The target was a glyoxalase/bleomycin resistance protein/dioxygenase from Rubinisphaera.

Target sequence: MASTTATPYLIIRGQCEQAINYYREHLGAEVDMLMRFSESPDSQNCPIPEGWENRVMHCSFRIGESNIMASDGNGEDPAIAGAFIALALPAEEDVTRAFAALSQNGQVIMPPEKTFWSPLFGMVTDQFGVGWMVMVAQDCAG

Starting minibinder: QIYRWKGEAISVVAKKDGKVVFRQWLFKPEKGEDYYLVRFRYSNGILYPVRELKIPFEEAEEFAKKTAEELRELGLEVKIVRKRKKN

Modelled complex:
């Protein structure tokens, strides 16, 4: 029986595999599958845009327990704006480390600092254009 | 390490008026024992949401056949593509 789920789908045009590898290295992402346009089992039966043979048609990965999907898109996809992935990590050291990695060649929106909802919270758009909120995880009872 | 497929894959490709409007992959990942189902729909160049499921290996052929039957009942031109990858 299918259940209701919601899974982010990131379109990282031209840089999807590079981004996934960066998240593996710095955020502990674990890739479940990655399929390039030329590598799909039906590639001989479906047109591949010229020059897209090695672009990512689909990727599924996890950060902790959360599943995230990504691709290079198909060239006509709308841009996504105003969305952030909330990355809740066990300790301040984890937040500092992840934020430093995500801010490399990115744009810091809010540097990590203490807030009333988290001991350490920051906001950044990374070098691939993906928005992140990075924070220390909190128990529900606060 | 890039998680690709190897061994066997069964795909369903459906067309309407000569254009691909549906793609479904059933493949065995390099690690693990189940097939992954990945499903795509195309409309006017827009990629529809992908659905992923793990399907027992022995069910993959019948799942693909049922998908193809349903799509043909909708009037689509459907091809089941079988491929084997040695490396």
């Amino acid at each position: 029986m299918a259940s209701t789920t919601a899974t982010p789908y990131l379109i990282i045009r031209g840089q999807c595999e590079q981004a996934i590898n960066y998240y593996r290295e710095h955020l502990g992402a674990e890739v479940d599958m990655l399929m390039r346009f030329s590598e799909s089992p039906d590639s001989q039966n479906c047109p591949i845009p010229e020059g897209w043979e090695n672009r990512v048609m689909h990727c599924s990965f996890r950060i902790g327990e959360s599943n995230i999907m990504a691709s290079d898109g198909n060239g006509e996809d709308p841009a996504i704006a105003g969305a952030f992935i909330a990355l809740a990590l066990p300790a301040e050291e984890d937040v500092t480390r992840a934020f430093a990695a995500l801010s490399q060649n990115g744009q810091v929106i809010m540097p990590p600092e203490k807030t009333f909802w988290s001991p350490l919270f920051g906001m950044v758009t990374d070098q691939f254009g993906v928005g992140w909120m990075v924070m220390v995880a909190q128990d529900c009872a606060g | 390490q890039i998680y690709r497929w190897k061994g066997e894959a069964i795909s369903v490709v459906a067309k309407k008026d000569g254009k691909v409007v549906f793609r479904q992959w059933l493949f065995k990942p390099e690690k693990g024992e189940d097939y992954y189902l990945v499903r795509f729909r195309y409309s006017n160049g827009i990629l529809y949401p992908v659905r992923e499921l793990k399907i027992p290996f022995e069910e993959a052929e019948e799942f693909a056949k049922k998908t193809a039957e349903e799509l043909r009942e909708l009037g689509l031109e459907v091809k089941i593509v079988r491929k084997r990858k040695k490396n």

Every structure and every effect on binding described here was computed with a structure prediction model, and none was measured.

The first mutant changed the binder's tyrosine 42 to phenylalanine, at a third-strand position with no persistent target contact. It was disfavored by the calculation. Phe42 made no contact either, while the binder's Trp25 lost the target's Met33 and His58. Any effect of removing the hydroxyl was presumably indirect.

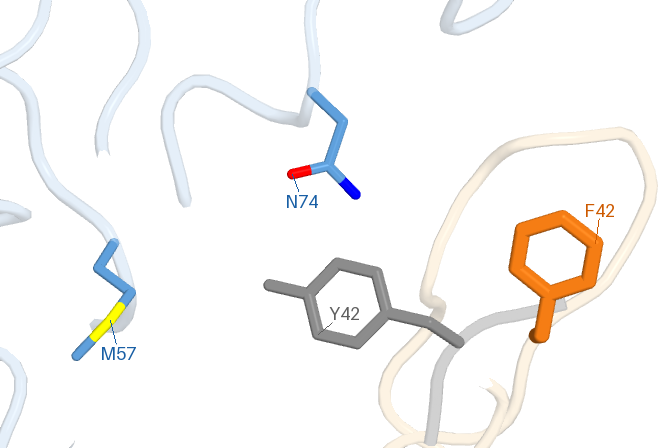
Tyrosine 42 to phenylalanine near target Met57 and Asn74, with the old side chain gray, the new one orange and the target blue. Each close-up shows one of several predicted models, with close polar atoms joined by dashes; the text goes by what most predictions agree on, which may be fewer bonds.

Next came tryptophan 5 to phenylalanine. From its loop, Trp5 had rested on the target's Met35 and Pro41 and hydrogen-bonded to the backbone of Glu39. Predicted affinity decreased. Phe5 kept only Met35, probably because a smaller ring without the indole NH could neither span the patch nor donate the bond.

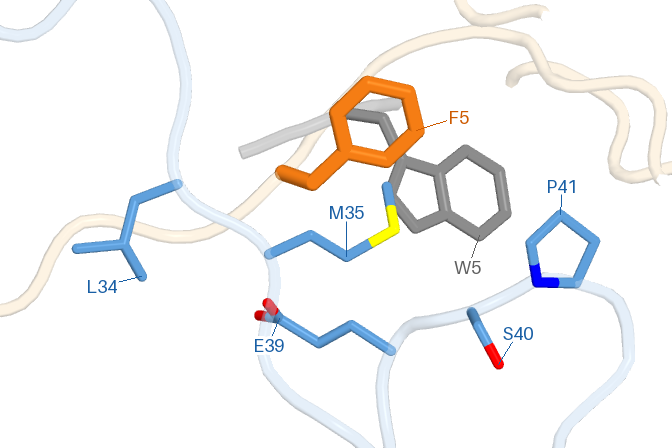
Tryptophan 5 to phenylalanine, with target Met35, Glu39 and Pro41.

Valine 38 to isoleucine was then paired with asparagine 44 to phenylalanine. Val38, on the third strand, had lain against the target's His58, and Asn44 had grazed Glu76 from a loop. The model made this mutant less likely to bind. Ile38 left His58 and merely brushed Met33 and Met35, while Phe44 made a backbone hydrogen bond to Asn74. Losing His58 may have mattered, though the edits could not be separated.

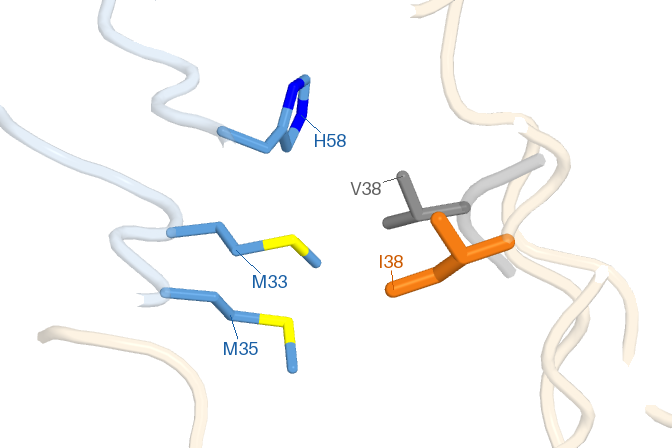
Valine 38 to isoleucine, with target Met33, Met35 and His58.

Glutamate 52 to lysine altered a fourth-strand residue that had hydrogen-bonded to the target's His58 and Ser60 and touched Met69. The edit was predicted to be damaging. Lys52 found no lasting partner, which suggested that this polar site suited a carboxylate acceptor better than a positively charged donor.

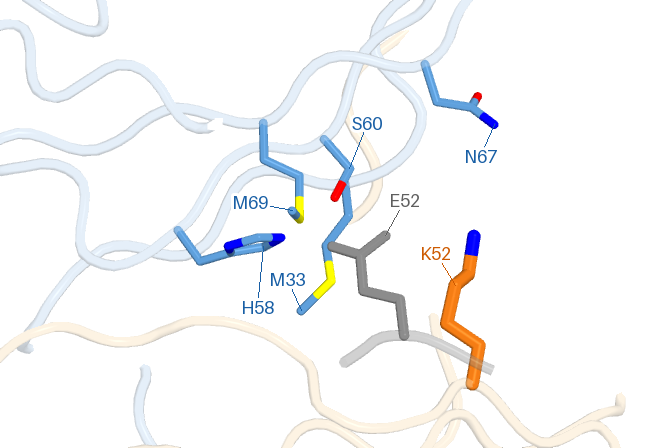
Glutamate 52 to lysine, with target His58, Ser60 and Met69.

Valine 38 to isoleucine returned alongside leucine 47 to alanine. Val38 had contacted the target's His58, and Leu47, on the fourth strand, had just reached Asn74. The calculation disfavored the pair, so the starting sequence remained the working design. Ala47 lost its contact, and Ile38 settled on Met33. Isoleucine had again left His58, hinting at a poor fit, although it was never tested alone.

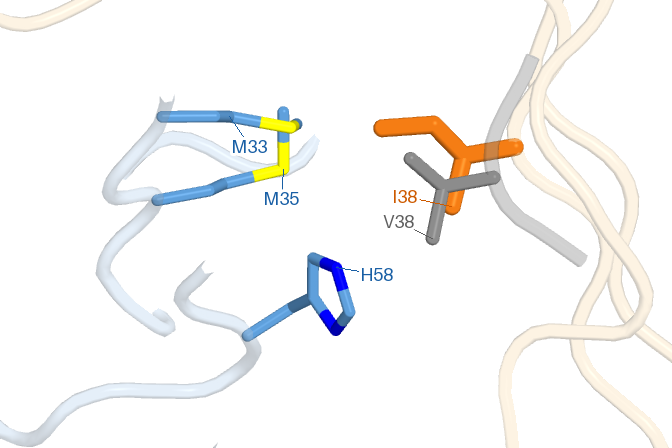
Valine 38 to isoleucine, with target Met33, Met35 and His58.

The following mutant took proline 49 to phenylalanine, where the fourth-strand proline had made no steady contact with the target. Predicted affinity increased greatly, and this became the working design. Phe49 packed against the target's Tyr9, His58 and Met69, apparently covering an unused surface well suited to an aromatic ring. The pose also shifted, bringing the binder's Leu47 onto Phe37 and Met57, and its Tyr36 onto Met33.

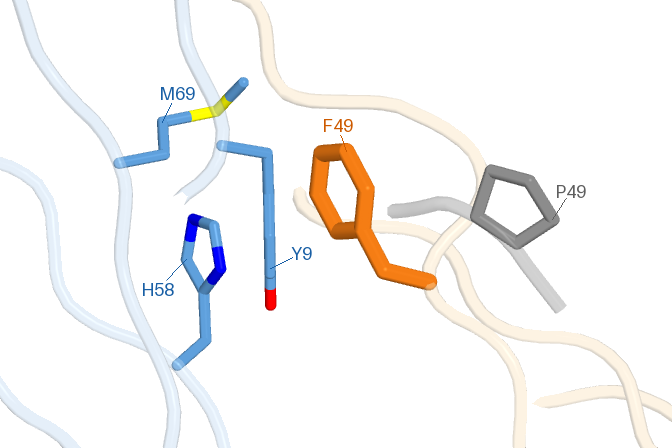
Proline 49 to phenylalanine, with target Tyr9, His58 and Met69 and the old binder superimposed on the new pose.

Valine 38 to leucine was combined with valine 81 to isoleucine. The former valine had touched the target's His58, and the latter, on the fifth strand, Asn45. By the model, the mutant was far less likely to bind. Yet Leu38 kept His58 and added Met33, and Ile81 kept Asn45, so the contacts did not explain the drop.

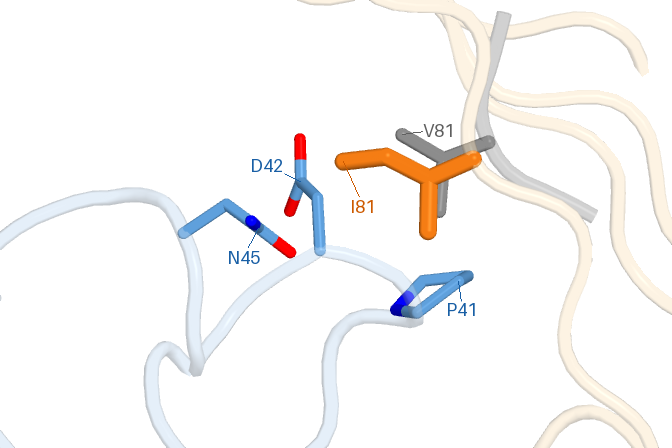
Valine 81 to isoleucine, with target Pro41, Asp42 and Asn45.

Serine 11 to alanine came with lysine 85 to arginine. Ser11, on the first strand, had skimmed the target's Pro41 and Asp42, while Lys85, in the tail, had no regular partner. The calculation favored the pair, and both were carried forward. Ala11 sat against Asp42, and Arg85 lightly touched Glu39. A snugger fit or attraction to the glutamate could each have contributed.

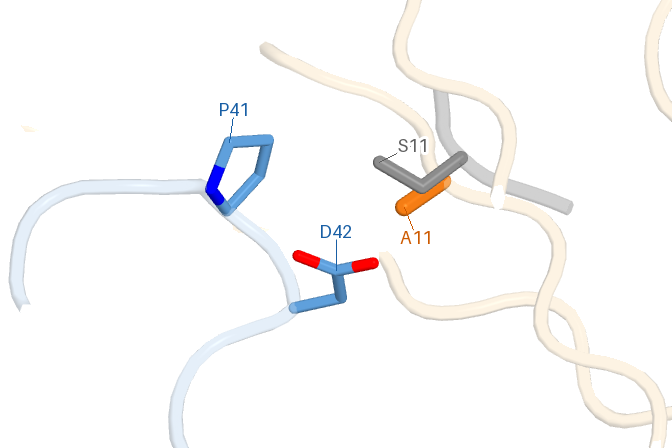
Serine 11 to alanine, with target Pro41 and Asp42.

The next edits were valine 13 to isoleucine and glutamate 52 to leucine. Val13, on the first strand, had contacted the target's Asp42 and Cys46, and Glu52 still bonded to His58 and Ser60. Predicted affinity fell sharply. Ile13 kept its neighbors and added Asn45, but Leu52 lost contact altogether. The missing hydrogen bonds were the likelier cause, consistent with the lysine result.

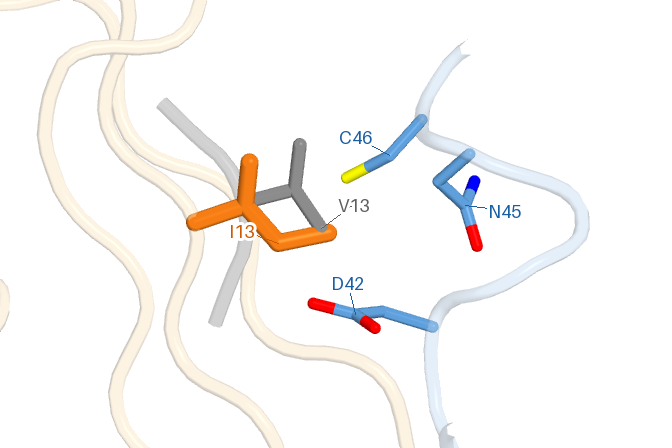
Valine 13 to isoleucine, with target Asp42, Asn45 and Cys46.

Isoleucine 46 to arginine was tried with valine 81 to isoleucine. Ile46, on the fourth strand, had lain against the target's Asn74 and Glu76, and Val81 against Asn45. The combination was predicted to be advantageous, and both edits entered the working design. Arg46 kept those contacts and formed a salt bridge with Glu76, while Ile81 additionally reached Asp42. Charge pairing was a plausible source of the gain, though neither edit was isolated. The result also cast suspicion on Leu38 in the earlier Ile81 mutant.

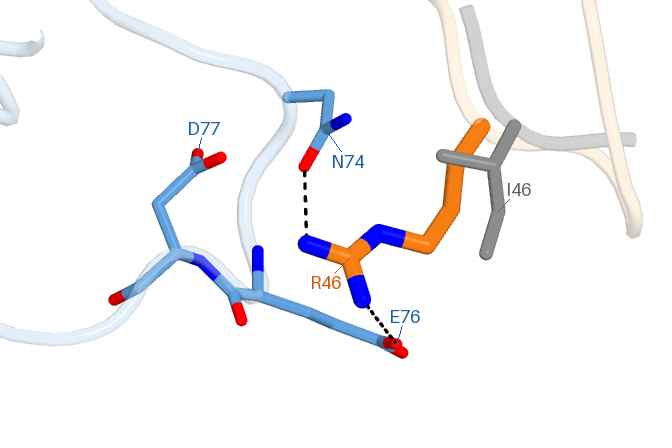
Isoleucine 46 to arginine, with target Asn74, Glu76 and Asp77.

Another mutant changed arginine 23 to tyrosine and tyrosine 48 to glutamine. From the second strand, Arg23 had formed a salt bridge with the target's Asp42, hydrogen-bonded to Ser40 and packed against Cys46 and Met57. Tyr48 had only brushed Asn74. The calculation strongly disfavored the mutant. Gln48 still brushed Asn74, but Tyr23 retained only Cys46, pointing to the loss of the arginine's polar network.

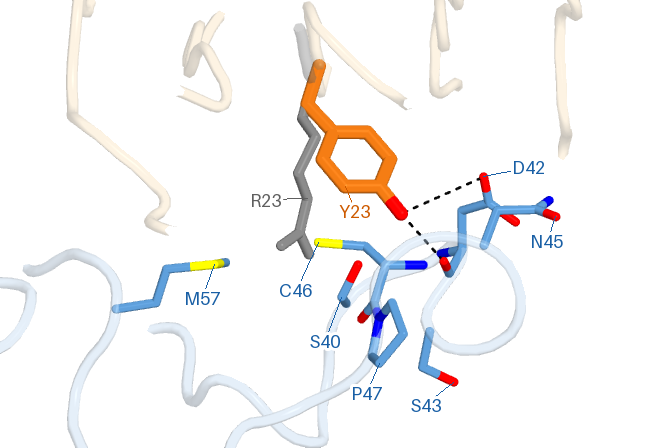
Arginine 23 to tyrosine, with target Ser40, Asp42, Cys46 and Met57.

Tyrosine 3 to leucine accompanied arginine 23 to histidine. Tyr3, in the N-terminal loop, had hydrogen-bonded to the target's Arg24 and lain across Val31 and Leu34, while Arg23 had held Ser40 and Asp42. Binding became much less likely, by the model. Leu3 made only a backbone hydrogen bond with Leu34, and His23 kept only Met57. Either loss could have hurt, and histidine probably lacked the reach and charge to replace arginine.

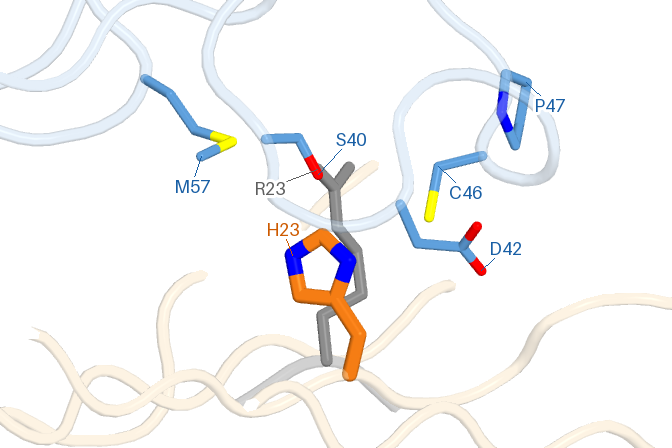
Arginine 23 to histidine, with target Ser40, Asp42, Cys46 and Met57.

Tyrosine 3 to isoleucine was then joined by isoleucine 81 to arginine. Tyr3 had engaged the target's Arg24, Val31 and Leu34, and Ile81 its Asp42 and Asn45. The pair was predicted to be severely damaging. Ile3 lost touch with the target, and Arg81 traded packing for a hydrogen bond to Asn45. Both edits may have contributed, but neither aliphatic residue tried at position 3 had reproduced the tyrosine's contacts.

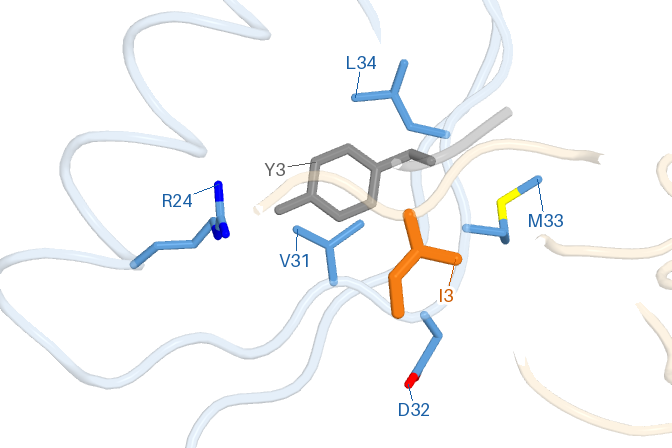
Tyrosine 3 to isoleucine, with target Arg24, Val31 and Leu34.

Tryptophan 25 to leucine went in with phenylalanine 49 to isoleucine. Trp25, on the second strand, had covered the target's Met35, Ser40, Pro41 and Met57 and hydrogen-bonded to Asp42. Phe49 had covered Tyr9, His58 and Met69. There was a large decrease in predicted affinity. Leu25 reached only Pro41 and Asp42, and Ile49 lost Met69, so the smaller side chains seemed unable to fill these broad sites.

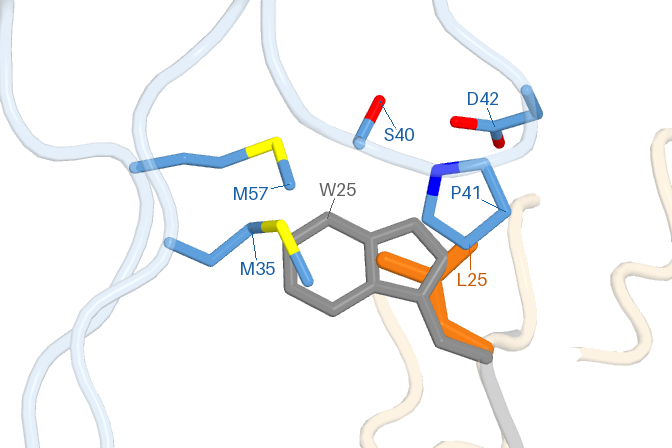
Tryptophan 25 to leucine, with target Met35, Ser40, Pro41, Asp42 and Met57.

Phenylalanine 27 to alanine was paired with arginine 46 to lysine. Phe27, on the second strand, had rested on the target's Met33 and Met35, and Arg46 had paired with Glu76. The edits were predicted to be tolerated, with essentially no change, and were not kept. Lys46 preserved the salt bridge. Ala27 only grazed the methionines, but the binder's Trp25 picked up Met33, perhaps compensating.

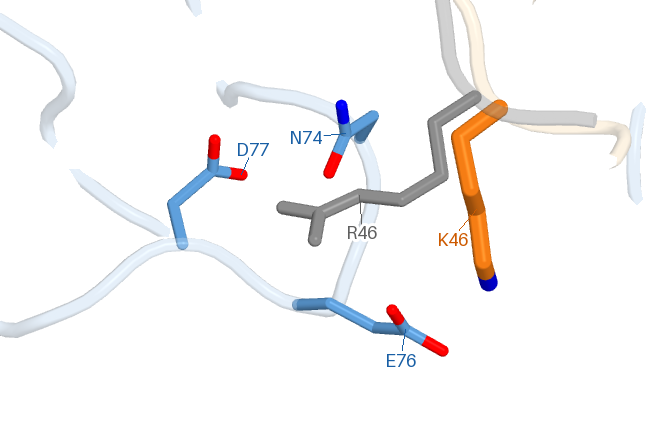
Arginine 46 to lysine, with target Asn74, Glu76 and Asp77.

Phenylalanine 40 to valine was made together with isoleucine 81 to tyrosine. Phe40, on the third strand, had packed against the target's Met57 and His58, and Ile81 against Asp42 and Asn45. The mutant was heavily disfavored by the calculation. Val40 no longer reached the target, whereas Tyr81 kept its contacts and added Pro41. Losing the Phe40 ring was the simpler explanation, though crowding by tyrosine remained possible.

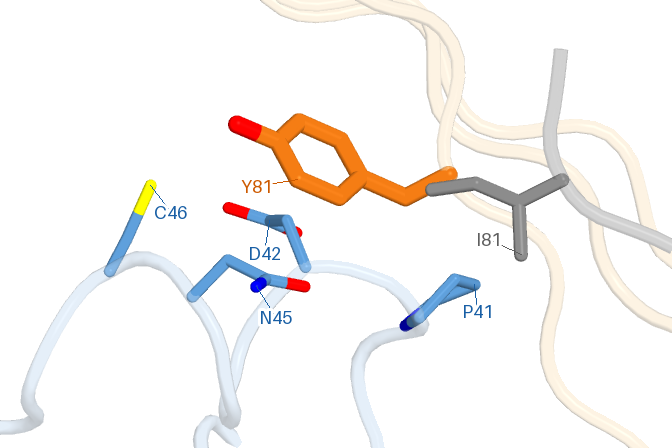
Isoleucine 81 to tyrosine, with target Pro41, Asp42, Asn45 and Cys46.

The best design overall therefore carried Ala11, Arg46, Phe49, Ile81 and Arg85. It had a confidently modelled interface and was predicted to be far more likely to bind than the start.

Final sequence: QIYRWKGEAIAVVAKKDGKVVFRQWLFKPEKGEDYYLVRFRYSNGRLYFVRELKIPFEEAEEFAKKTAEELRELGLEVKIIRKRRKN

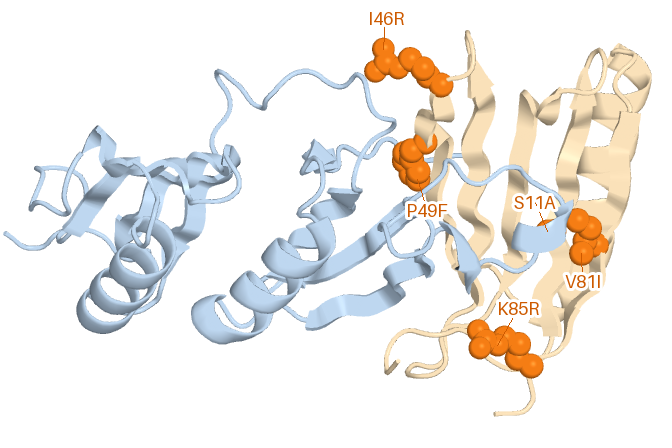
The final complex, with the target pale blue, the binder pale orange and side chains that differ from the start as orange spheres.

Against this target, the predictions favored broad aromatic side chains on its methionine-rich surface. The clearest cases were the binder's Phe49 over Tyr9, His58 and Met69, and its Trp5 over Met35 and Pro41. Paired edits also supported keeping the binder's Tyr3, Trp25 and Phe40, whereas Phe27 appeared dispensable. Around these, the favored polar residues were the binder's Glu52 for His58 and Ser60, its Arg23 for Ser40 and Asp42, and an arginine or lysine at 46 for Glu76. Alanine at 11 and isoleucine at 81 were accommodated beside the target's Asp42. The calculations argued against shrinking the key aromatics, replacing Glu52 or Arg23 with residues unable to make their polar bonds, and, less certainly, enlarging Val38.